User: Here is the target, a polymerase beta nucleotidyltransferase domain-containing protein from Pseudomonadota: MELQLVRDVFESEPDLELAILIGSRQRGTATPASDWDFAIQWARYLGFAETLAATERLRHRLAKGLDVAPARIDLIDLAAARLAIRAVVAEEGRLLKGDGTRAWSHFLTRTWRELEDWAWESEHAA

And here is the starting nanobody: EVQLVESGGGLVQAGGSLRLSCAASGFTVSGKSATWYRQAPGKEREWVAAIYGRGYTTYADSVKGRFTISRDNSKNTVYLQMNSLKPEDTAVYYCNVITVGSSLELEGYWGQGTQVTVSS

Co-folded model of the target and the binder:
Amino acid sequence: MELQLVRDVFESEPDLELAILIGSRQRGTATPASDWDFAIQWARYLGFAETLAATERLRHRLAKGLDVAPARIDLIDLAAARLAIRAVVAEEGRLLKGDGTRAWSHFLTRTWRELEDWAWESEHAA
Amino acid sequence: EVQLVESGGGLVQAGGSLRLSCAASGFTVSGKSATWYRQAPGKEREWVAAIYGRGYTTYADSVKGRFTISRDNSKNTVYLQMNSLKPEDTAVYYCNVITVGSSLELEGYWGQGTQVTVSS
């Protein structure tokens, strides 16, 4: 039920390309008190200010649908996320929006390529 | 203690098959990306195949259709099935696994390698 509400909110956001569940709720270790952690990707045509506004609107819409305080919703913008966070999303994230588009496969491919580069550089940096 | 141990290498005639194993201890391979590399004498280490946490696999062009990477979570082991082996596949094969620590830092683990020799 809760996950379907979340999917419906994400599907109603026309500029949202990807939405991925991560954290304790994806791992199956959540309690009712646990935060909701999502990774998101907005369409590239949105500018920085529009992205900030859209993210705050989305946070409040999710909070309203889930009947929790907005502070309980953590949204991670993949465009600004560090590699380690992107790796977690790629490895264990549950895709809630973006299935059937190339956005998800492009994100995965870029992230894996960067991880391979990182491992190679770390081995040879000593 | 974290370890990766490769095994299954050996001497085989061209056209033969080998299955390499990369056994992990101290962490789980489930949900992690794992990569096989190989290095022939005097050459740089070459990427061969990867399996990602979601089960996607990718292969170097030189091994597509001949090699298959897989993961068995119950044995905490990653495999590389190598079929139709050629002399140019001769190399030391290394397994690499990348994890994310509790502090959200990347950690890379490498095994010591296992020798594969393909005679013509």

Where do they meet?

Reply: On a mostly helical surface spanning target residues R82 to G93 and W104 to E123. The binder uses all three CDR loops and some framework. Numbering runs sequentially along each chain, with no antibody scheme. Every structure and binding effect here is a computed prediction, not a measurement.

User: Each trial modifies the baseline, the best design so far. Predict the consequence of E107D in CDR3.

Reply: Probably much weaker engagement. Binder E107 only grazes target W118, yet with the shorter aspartate the complex cannot be placed reliably. So faint a contact doesn't explain the drop.

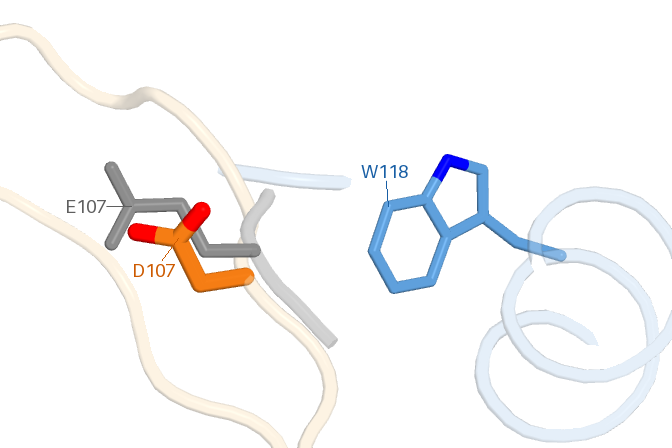
E107D near target W118, with the old side chain gray, the new one orange and target residues blue. Each close-up shows one of several predicted models, with close polar atoms joined by dashes; a bond that most other predictions lack is treated as absent in the text.

User: True or false: I98Y in CDR3 strengthens binding.

Reply: False; predicted binding gets far weaker. Binder I98 rests against target L115 and A119, while tyrosine leaves no dependable binding mode. Its ring may be too bulky there.

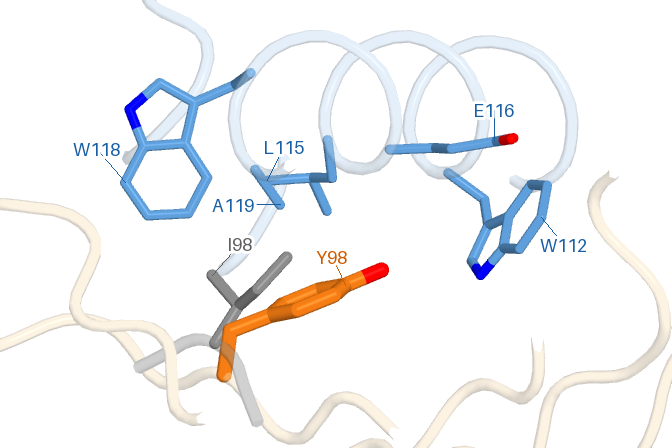
I98Y with target L115, W118 and A119.

User: If we introduced Y56I in CDR2, should we expect improvement?

Reply: No, expect no meaningful change. Binder Y56 has no consistent partner, and isoleucine reaches target W112 without evident benefit. The starting design remains the baseline.

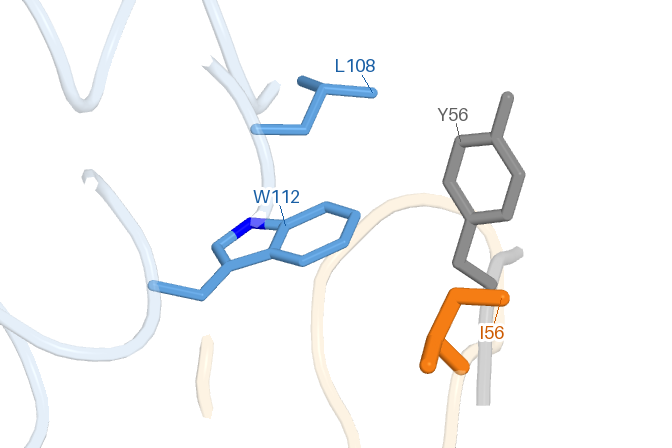
Y56I with target L108 and W112.

User: What does Y52I in CDR2 do to engagement?

Reply: It probably strengthens it. Binder Y52 lies against target W112 and hydrogen-bonds to E116; isoleucine instead meets the nonpolar A90 and L108. Binder T35 and Y37 gain hydrogen bonds to target W112 and E116 respectively, and binder K32 reaches E91, though R45 leaves target W120. The gain may come from this wider resettling. Y52I enters the baseline.

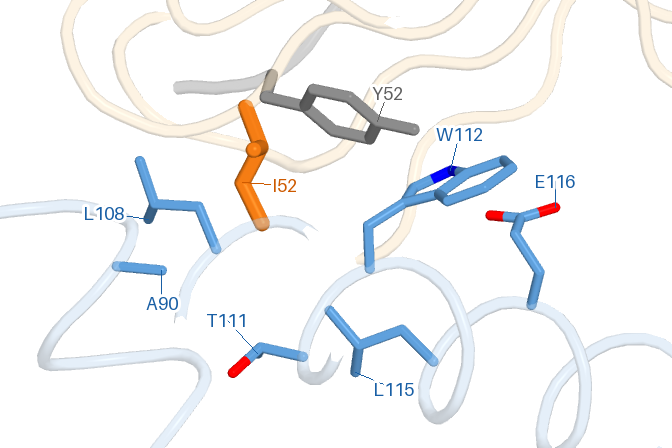
Y52I with target A90, L108, W112 and E116.

User: True or false: I52F, E107L and G108N together strengthen binding.

Reply: False; modelled binding is much weaker. Binder F52 shifts from target A90 and L108 to W112 and E116, and the hydrogen bonds from binder T35 and Y37 disappear. In CDR3, L107 still just brushes target W118, while N108 adds contact there and a hydrogen bond to target A119's backbone. No single swap can be blamed.

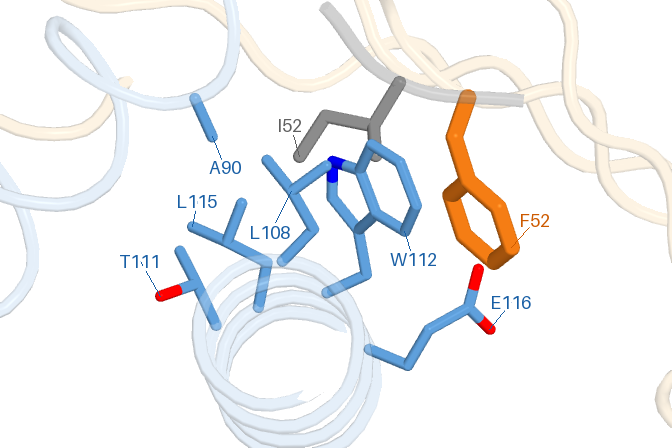
I52F with target A90, L108, W112 and E116.

User: Should we expect S33R in CDR1 to improve the binder?

Reply: No, expect a decline. Binder S33 skims target W112 and L115. Arginine presses closer but finds no charged partner, and binder T35 loses its hydrogen bond to W112. An unpaired charge beside nonpolar groups may be the cost.

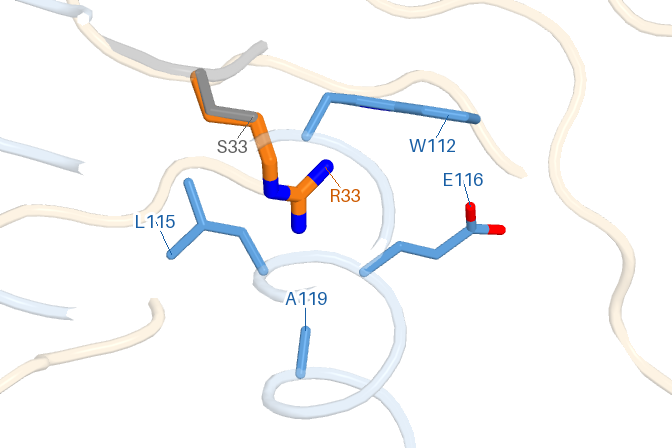
S33R with target W112, L115 and E116.

User: Predict the consequence of I52Y, R54Y and Y56V, all in CDR2.

Reply: Probably stronger engagement. Binder Y52 returns to target W112 and its hydrogen bond with E116. Y54 keeps arginine's hydrogen bond to the target G93 backbone and adds contact with W104 and L108. Position 56, which in this baseline touches target S105 and L108 and hydrogen-bonds to T109, moves to W112. Binder T35 and Y37 lose their hydrogen bonds, but binder L104's backbone gains one to target R82. Better nonpolar packing may underlie the gain, though the swaps share the credit. All three carry forward.

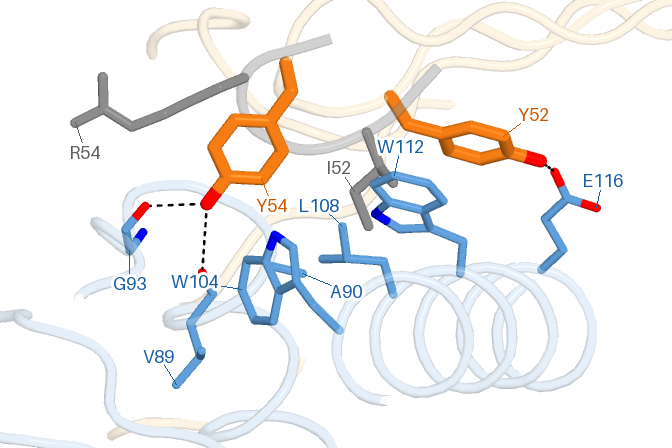
R54Y and I52Y with target G93, W104, L108, W112 and E116.

User: True or false: S33R strengthens binding on this baseline.

Reply: True, predicted binding improves. Where serine only skims target W112 and L115, arginine now forms a salt bridge with target E116. Binder T35 also hydrogen-bonds to E116, and binder Y54 and V100 reach target A90 and A84 respectively. The changed CDR2 apparently lets the charge find a partner, so the same swap has the opposite effect. R33 joins the baseline.

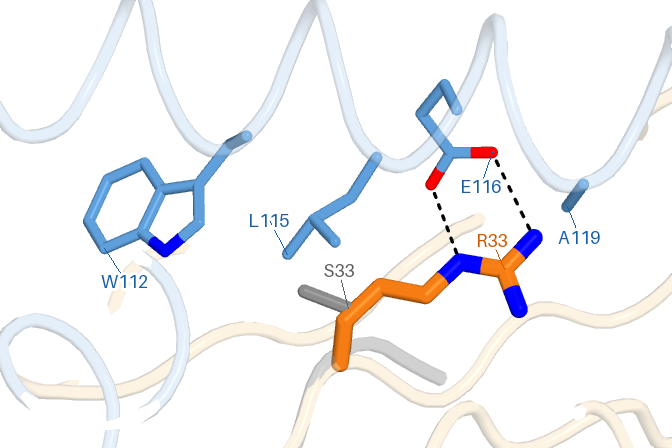
S33R with target W112, L115 and E116.

User: If we introduced A50L in CDR2, should we expect improvement?

Reply: No, expect a steep decline. Binder A50 sits at the edge of target E116, and leucine yields no trustworthy complex. It may crowd the polar groups around that glutamate.

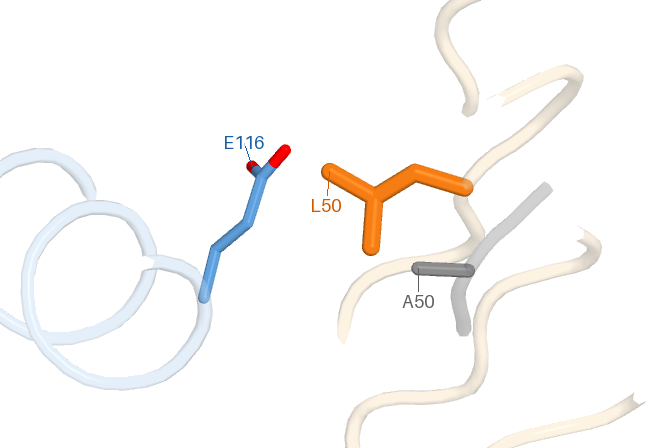
A50L beside target E116.

User: Predict the consequence of R33N, G53S and Y54S.

Reply: Probably far weaker engagement. Binder N33 loses the salt bridge to target E116. S54 keeps only target W112, giving up A90, W104, L108 and the G93 hydrogen bond. S53 improves on glycine's faint contact, touching target E91 and hydrogen-bonding to A90's backbone. The losses presumably outweigh that, though the swaps aren't separated.

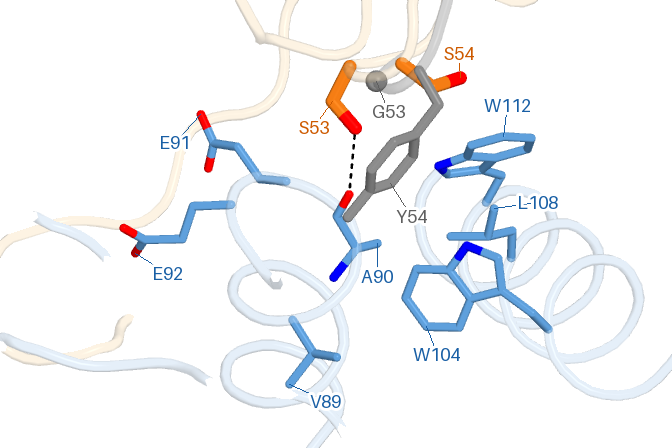
Y54S and G53S with target A90, E91, W104, L108 and W112.

User: True or false: E105P in CDR3 strengthens binding.

Reply: False; predicted binding falls sharply. Binder E105 hardly meets target A84, yet proline leaves the docking uncertain. That contact explains little; proline may distort the loop.

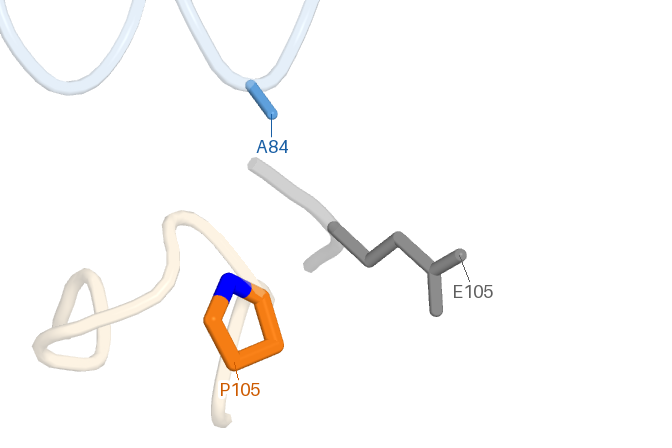
E105P near target A84.

User: Would Y54W be expected to improve the binder?

Reply: No, expect a large decline. Tryptophan retains target L108 and W112 but loses A90, W104 and the hydrogen bond to G93. The larger ring seemingly cannot combine packing and hydrogen bonding as tyrosine does.

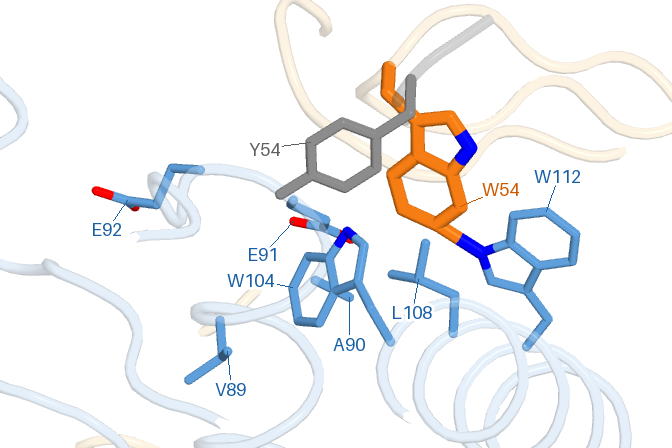
Y54W with target A90, W104, L108 and W112.

User: What does E107Y do to engagement?

Reply: Probably nothing much. Both side chains merely brush target W118, so the baseline keeps E107. The position apparently needs no negative charge, which leaves aspartate's effect unexplained.

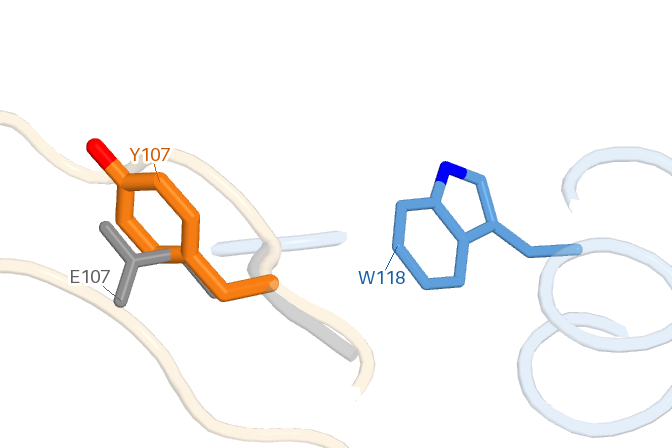
E107Y near target W118.

User: True or false: R33T strengthens binding.

Reply: False; computed binding is far weaker. Short, neutral threonine cannot form the salt bridge to target E116, and binder Y54 and V100 lose some packing. This single swap suggests R33 helps hold the wider interface in place.

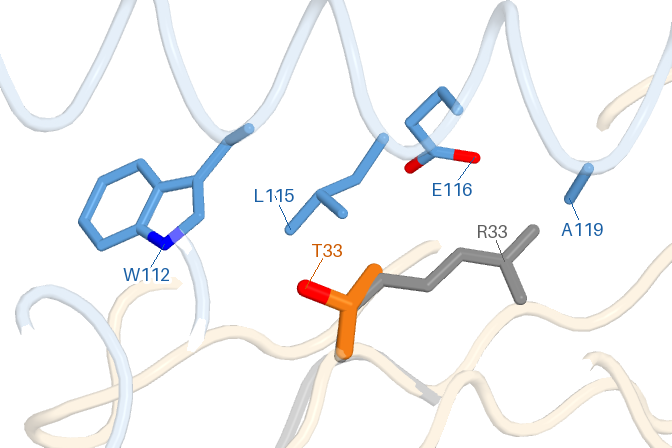
R33T with target W112, L115 and E116.

User: If we introduced R33N, Y52I and I98M, should we expect improvement?

Reply: No, expect a severe decline, with no reliable bound arrangement. The swaps remove binder R33's salt bridge and Y52's hydrogen bond to target E116, and alter the side chain against target L115, W118 and A119. Losing that grip on E116 is a plausible cause, but individual effects are unknown.

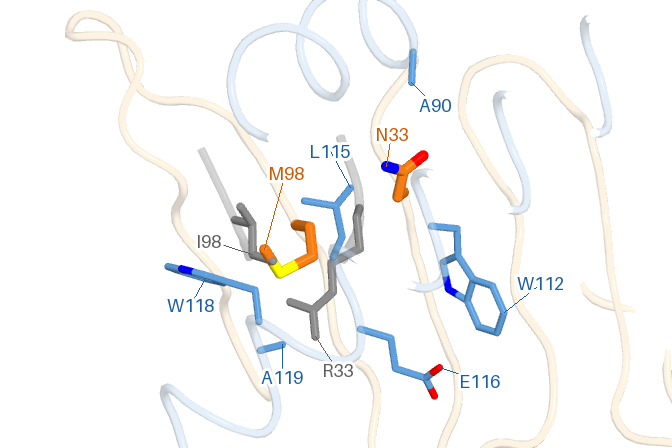
I98M and R33N with target L115, E116, W118 and A119.

User: Predict the consequence of E105K, L106F and E107D.

Reply: Probably much weaker engagement, and the binder's placement becomes unclear. Binder E105 and E107 are marginal contacts, whereas L106 nestles among target L83, A84, L115 and W118. Phenylalanine might overfill that space, but E107D alone was damaging on the starting design, so the cause stays open.

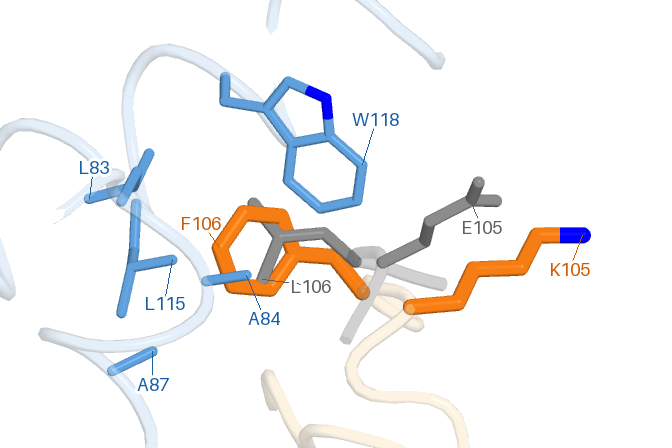
L106F and E105K with target L83, A84, L115 and W118.

User: Which design comes out best?

Reply: The one carrying S33R, R54Y and Y56V, with Y52 restored. It is predicted to bind far better than the start, through a confidently modelled interface: EVQLVESGGGLVQAGGSLRLSCAASGFTVSGKRATWYRQAPGKEREWVAAIYGYGVTTYADSVKGRFTISRDNSKNTVYLQMNSLKPEDTAVYYCNVITVGSSLELEGYWGQGTQVTVSS

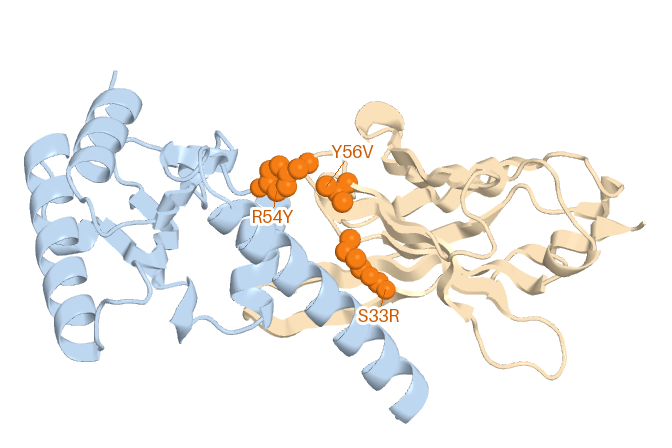
The final complex, with the target pale blue, the binder pale orange and side chains differing from the start as orange spheres.

User: What does this target want from a binder?

Reply: The predictions favor polar partners for target E116: a salt bridge from binder R33 and hydrogen bonds from T35, W47 and Y52. Arginine helps only with a suitable CDR2, here Y52, Y54 and V56. Tyrosine at 54 both covers the target's nonpolar A90, W104, L108 and W112 and bonds to the G93 backbone.

In CDR3, the favored designs keep aliphatic I98, V100 and L106 against the target's hydrophobic patch around A84, V88, L115 and W118. Binder K32 pairs with target E91, and framework Y37 and W110 meet target W120 and E123, though these positions are untested.

The predictions argue against added bulk at binder positions 50 and 98, tryptophan at 54, a short neutral residue replacing a paired R33, proline at 105 and aspartate at 107.